Target, a SET domain-containing protein from the DPANN group: MENDKLIVKKSGISGKGVFAKSEIKKGGTILFLEGEEMDLNEVFRRIDSNEEVSGDPLQIGEDKYLDLNEFSRQINHSCDPNSFVREKNELVAMRDIEKGEEITFDYSTTMSDDEERVHADDRELWDCKCSCGAKNCRKIIDQFKTLPKKRREFYLKNKYVPNFILKKFG

Starting design, an 82-residue minibinder: GIDNLDFATPEQRAALEEAQREVDRLIAEAAARGIDVENPHSRDGDPETRAAYGEYSRAKQTFKRLLRKARESAERRRLARQ

The site consisted largely of target loops, including an acidic stretch from D122 to D127 and the adjoining C128 and K129. The binder's second helix faced the acidic stretch, while its loop at positions 38 to 44 reached target S14, D56, R73, N76 and K129. Nothing was measured: all structures and outcomes came from a prediction model. Each trial was compared with the reference, the best design up to that point. Below, edited residues are the binder's and their contact partners are the target's.

Trial 1 combined E38R, D44N and K69F, replacing residues that formed salt bridges with K129, R73 and D122, respectively. The variant ranked lower. R38 put a positive charge beside K129, N44 only grazed R73, and F69 found no stable partner. Lost charge pairing probably outweighed a new salt bridge from binder R50 to target E52, though no single edit could be blamed.

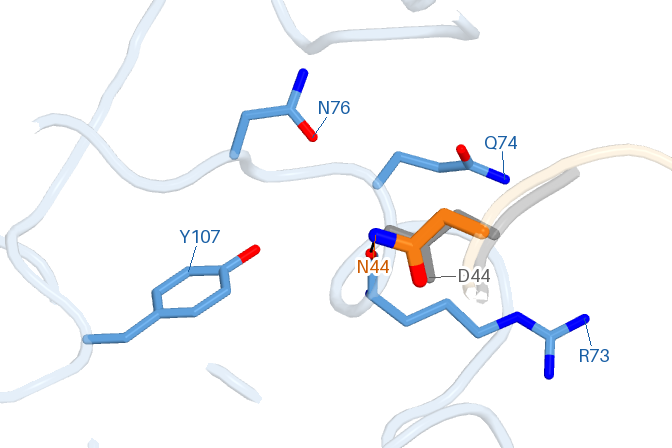
D44N with target R73, Q74, N76 and Y107, the old binder overlaid on the new pose; in close-ups the old side chain is gray, the new one orange and the target blue. These views use one predicted model apiece and draw its polar contacts as dashes; the text goes by what most predictions agree on, which may be fewer bonds.

Trial 2 introduced E38K, R43P and K60F at positions that had paired with K129, D56 and D127. Predicted affinity was lower. K38 and F60 only brushed C128 and D127, and P43 kept no consistent contact. The broken salt bridges offered a likely explanation, and proline may also have constrained the loop.

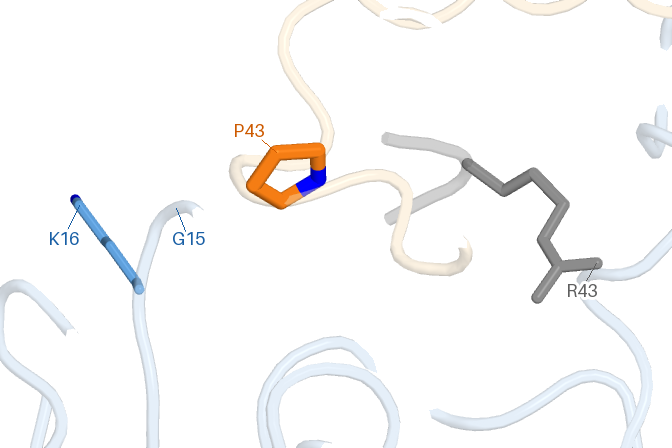
R43P near target G15 and K16, with the old binder overlaid on the new pose.

Trial 3 tested H41S, replacing a histidine that hydrogen-bonded to N76. The ranking was essentially unchanged, and the edit was not kept. S41 rested against S14, as did binder N39, so the histidine's hydrogen bond appeared dispensable or easily offset.

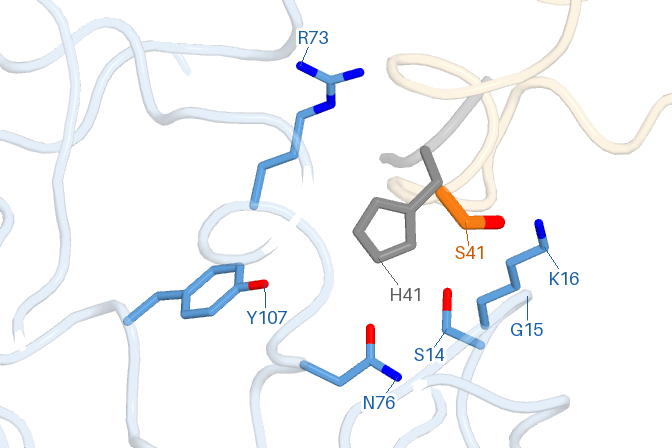
H41S with target S14, G15, K16, R73, N76 and Y107.

In trial 4, R65D replaced a helix arginine that formed a salt bridge with D122 and lay against E124. The design underperformed in silico. D65 still touched E124 but placed a carboxylate near both acidic residues, and binder Q61 lost its hydrogen bond to the E124 backbone. Charge repulsion was the likely cause.

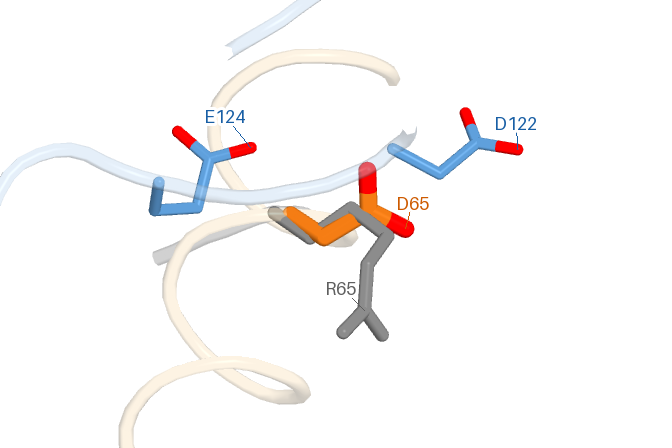
R65D beside target D122 and E124.

Trial 5 made the edit R68F one turn farther along, where arginine contacted H119 and E124 and paired with both D122 and E124. By the model, this variant was far less likely to bind. F68 retained only the contact with H119. An aromatic ring cannot balance carboxylate charges, which suggested that the salt bridges were this position's main contribution.

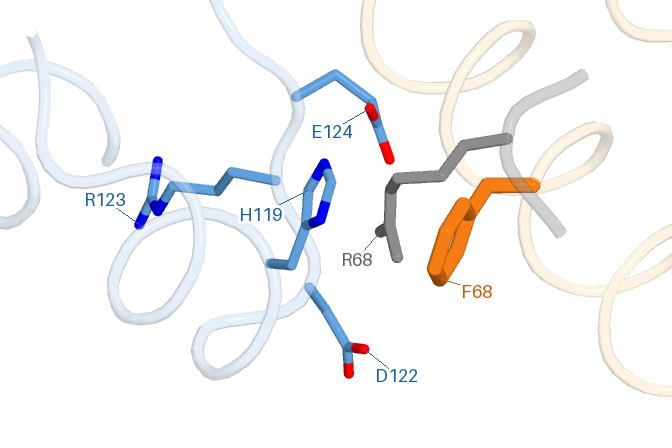
R68F with target H119, D122, R123 and E124.

Trial 6 tested N39G, removing a loop side chain that hydrogen-bonded to S14. The design ranked higher and became the reference. G39 itself hardly touched C128 and K129, but the pose shifted and binder E38 gained a backbone-to-backbone hydrogen bond with K129. Glycine's flexibility may have let the loop settle against the target's main chain.

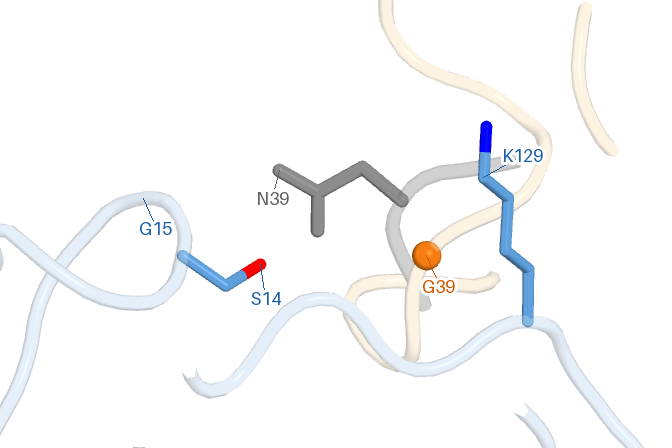
N39G with target S14, G15 and K129.

In trial 7, D44Y replaced an aspartate that, in the shifted pose, only skimmed S54. Predicted affinity stayed about the same, and D44 was retained. The tyrosine lay against R73, a common pairing for an aromatic ring, but this contact brought no evident benefit.

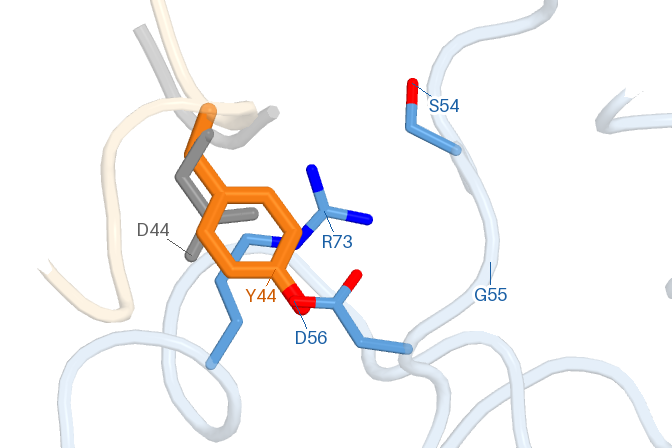
D44Y with target S54, G55, D56 and R73.

Trial 8 introduced Q61S, shortening a glutamine that leaned on E124 and hydrogen-bonded to its backbone. The variant performed on a par with the reference and was set aside. S61 scarcely reached E124, while binder R65 lost its salt bridge to D122 and binder R68 its close contact with E124. The contacts did not explain why these losses were tolerated.

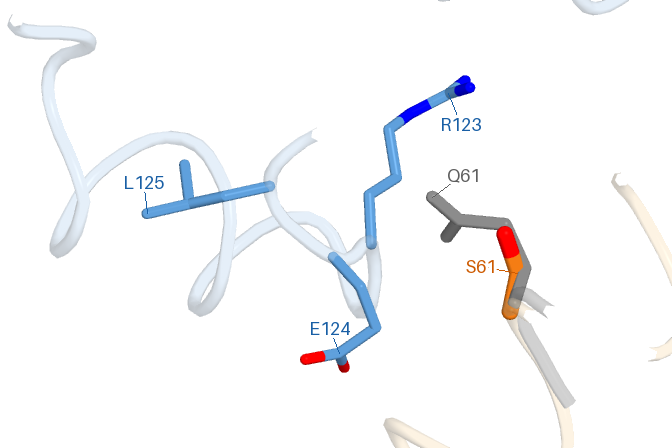
Q61S with target R123, E124 and L125.

Trial 9 combined P40G, D44G and Y53R. P40 had rested on S14, C128 and I141, D44 had grazed S54, and Y53 had hydrogen-bonded to W126. The design outperformed the reference in silico, and all three edits were carried forward. The pose moved again, with G40 and G44 forming backbone-to-backbone hydrogen bonds to K129 and R73, and R53 pairing with D56. Binder S42 gained a hydrogen bond to N76, and binder R50 engaged E52 and R73. A more pliable loop and an added charge pair could both have helped, but their effects were not separated.

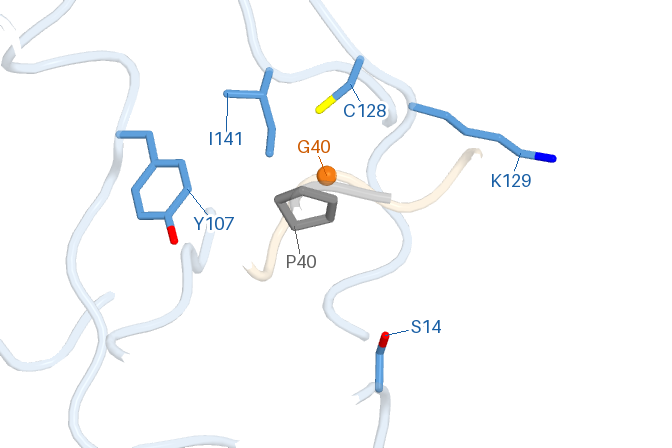
P40G with target S14, Y107, C128, K129 and I141.

Trial 10 made the helix edits R50A, Q61R and K64I. R50 had paired with E52 and D56 and lain against V53 and R73. Q61 and K64 had both touched E124 and hydrogen-bonded to the target backbone, with K64 also pairing with D127. Predicted affinity was much lower. In an altered pose, R61 formed salt bridges with D48 and D121 but approached the like-charged R123, I64 lay along D122 to E124, and A50 made little contact. Binder S42 lost N76, and binder R43 loosened from G55 and D56. The new salt bridges apparently could not make up for the lost ones and the disturbed loop.

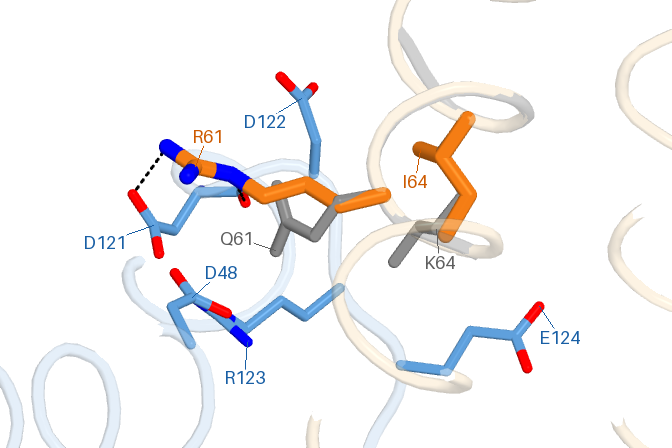
Q61R and K64I with target D48 and D121 to E124, the old binder overlaid on the new pose.

Trial 11 tested H41M, at a position whose backbone now hydrogen-bonded to H77 and Y107. The design ranked about level with the reference, which was kept. Methionine preserved those bonds and nestled among I13, S14, H77, C130 and S131. The extra packing gave no clear gain, suggesting that the main chain mattered more here.

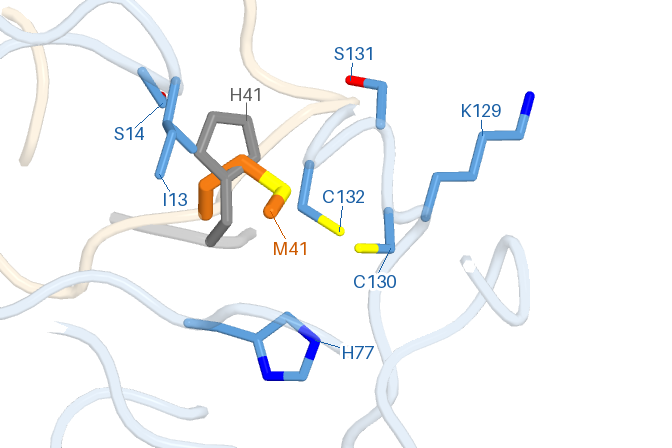
H41M with target I13, S14, H77 and K129 to C132.

Trial 12 combined G39N, H41M and R65L. G39 had lightly touched K129, H41 had made its backbone bonds to H77 and Y107, and R65 had contacted E124 and paired with D122. The model rated this design more likely to bind, and it became the reference. N39 now lay against K129 and hydrogen-bonded to the side chain and backbone of S131. M41 packed as in trial 11 and also reached C132, while L65 covered D122 and E124 without a salt bridge. Since H41M alone had been neutral, the gain probably involved the other edits or the combination. Asparagine's value at position 39 seemed to depend on context, as the remodelled loop offered it different partners from those at the start.

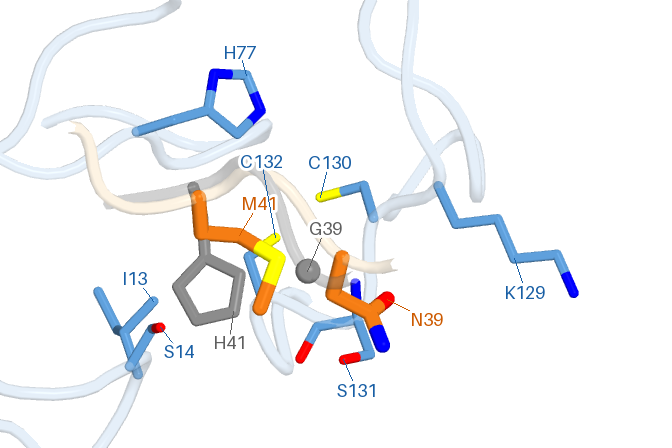
H41M and G39N with target I13, S14, H77 and K129 to C132.

In trial 13, R58H replaced an arginine that hydrogen-bonded to N50. There was no appreciable change in rank, and R58 stayed. Histidine maintained the bond to N50, touched I47 and hydrogen-bonded to its backbone, so a different polar side chain seemed able to serve equally well.

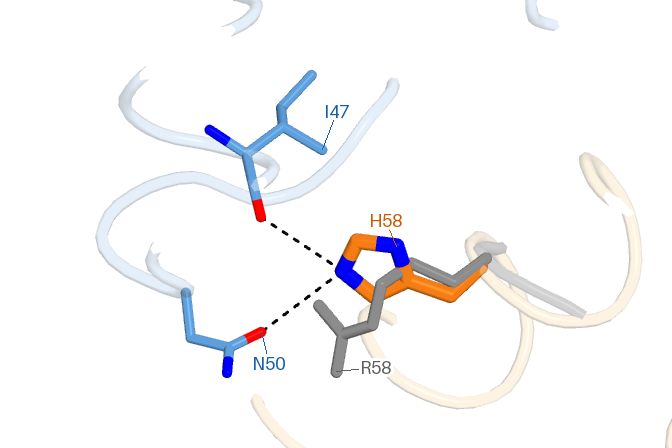
R58H with target I47 and N50.

Trial 14 introduced E38A, G40D and K64S. E38 and G40 had both bonded to the K129 backbone, E38 had also paired with its side chain, and K64 had engaged E124, L125 and D127. The variant ranked far lower. A38 had no lasting contact, D40 hydrogen-bonded to S14 instead, and S64 kept only its contact with E124. Binder N39 lost its bonds to S131, and binder M41 its backbone bond to H77. Weakening the loop and helix attachments together plausibly accounted for the large drop.

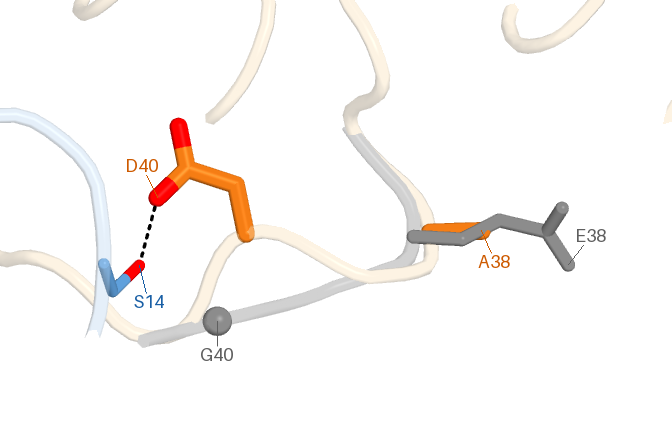
G40D and E38A with target S14, the old binder overlaid on the new pose.

Trial 15 tested S42L, replacing the serine that hydrogen-bonded to N76. The design underperformed by a wide margin in silico. L42 found no stable partner, and binder E38, N39 and G40 all lost contacts with K129. A bulky side chain without a hydroxyl probably could not occupy the serine's place, unseating the neighboring loop residues as well.

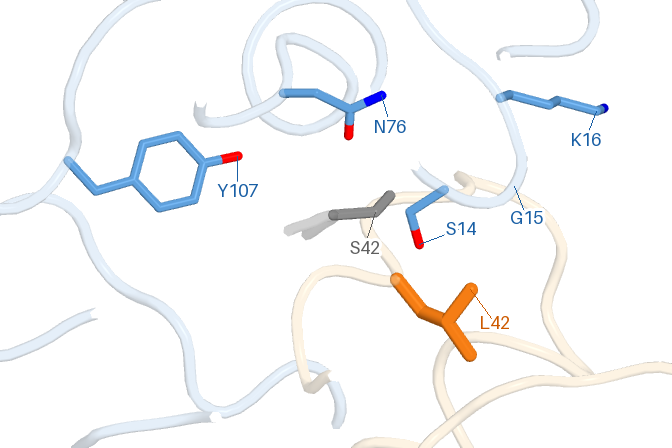
S42L with target S14, G15, K16, N76 and Y107.

Trial 16 combined M41K, R43K and R50Q. M41 had sat among I13, S14, H77 and C130 to C132. R43 had hydrogen-bonded to the G55 and D56 backbones and touched R73 and Y107, and R50 had paired with E52 and D56. Predicted affinity was lower. K41 only brushed N76, K43 touched D56 and the like-charged R73 without the backbone bonds, and Q50 formed no salt bridges. Binder N39, S42 and G44 also lost hydrogen bonds. A charge may have suited position 41 poorly, and lysine lacks arginine's range of hydrogen-bond donors, but the edits were not tested separately.

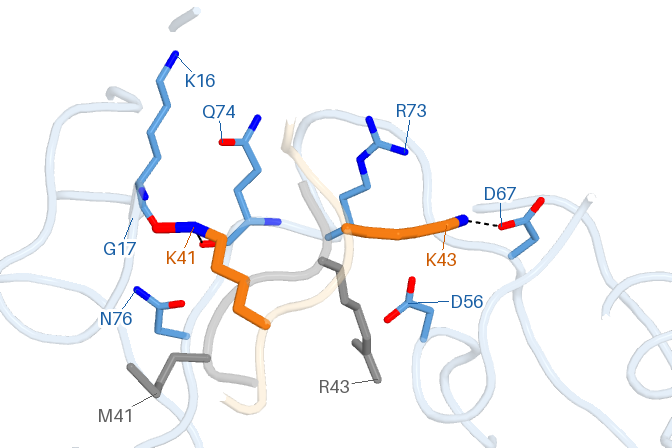
M41K and R43K with target K16, G17, D56, D67, R73, Q74 and N76, the old binder overlaid on the new pose.

Trial 17 made the edit M41A, trimming the side chain that lay among I13, S14, H77 and C130 to C132. The variant was about as likely to bind, by the model, and M41 was retained. A41 still touched H77 and kept the backbone bonds to H77 and Y107, while neighboring loop residues traded some contacts with K129 for others with I13 and S14. This again suggested that the methionine's packing was dispensable.

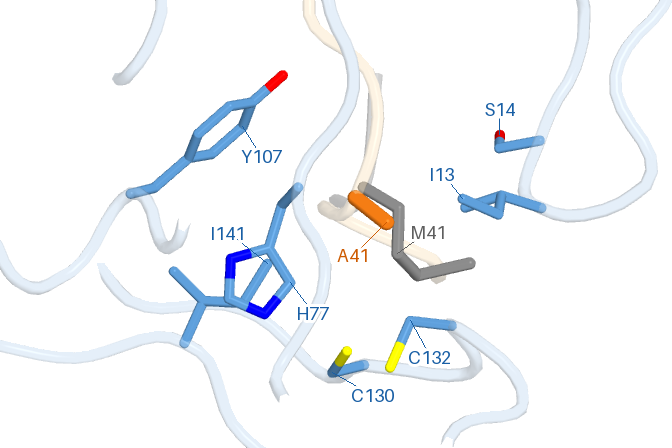
M41A with target I13, S14, H77, Y107, C130, C132 and I141.

The best design overall came from trial 12 and differed from the start by P40G, H41M, D44G, Y53R and R65L. It ranked far higher than the starting design, and its interface was predicted with confidence.

Final design: GIDNLDFATPEQRAALEEAQREVDRLIAEAAARGIDVENGMSRGGDPETRAARGEYSRAKQTFKLLLRKARESAERRRLARQ

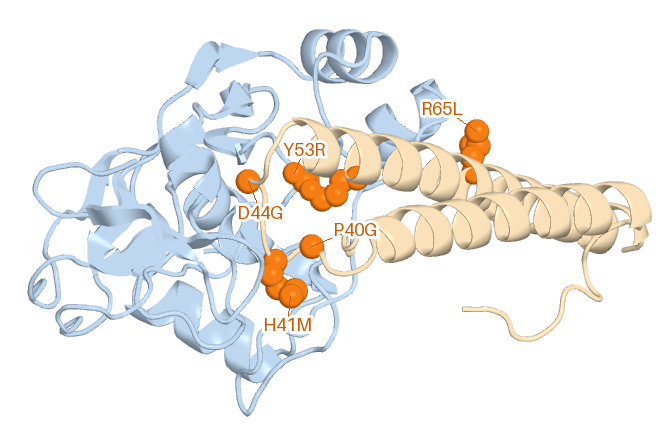
The final complex, with the target pale blue, the binder pale orange and the side chains that differ from the start as orange spheres.

Overall, the predictions favored a binder loop that met the target largely through main-chain hydrogen bonds, from positions 38 and 40 to K129, from 41 to H77 and Y107, and from 44 to R73. The small, polar S42 facing target N76 had the clearest support in this loop, and leucine there was strongly disfavored. Glycines at 40 and 44, glutamate at 38, asparagine at 39 and arginine at 43 belonged to the preferred arrangement, although their support came from combined edits. Position 41 accepted histidine, methionine, serine or alanine in the backgrounds tested.

On the helix, the predictions favored positive side chains facing the target's acidic residues. The strongest case was binder R68 near target D122 and E124. Grouped edits also supported binder R50 and R53 near target E52 and D56, and binder K60 and K64 near target D127. Position 65 accommodated arginine or leucine, while 58 and 61 tolerated the polar replacements tried alone. The changes to avoid, by the model, were a negative charge facing the acidic stretch, an aromatic ring in place of R68, bulk at position 42, and combinations that stripped the loop of its backbone hydrogen bonds.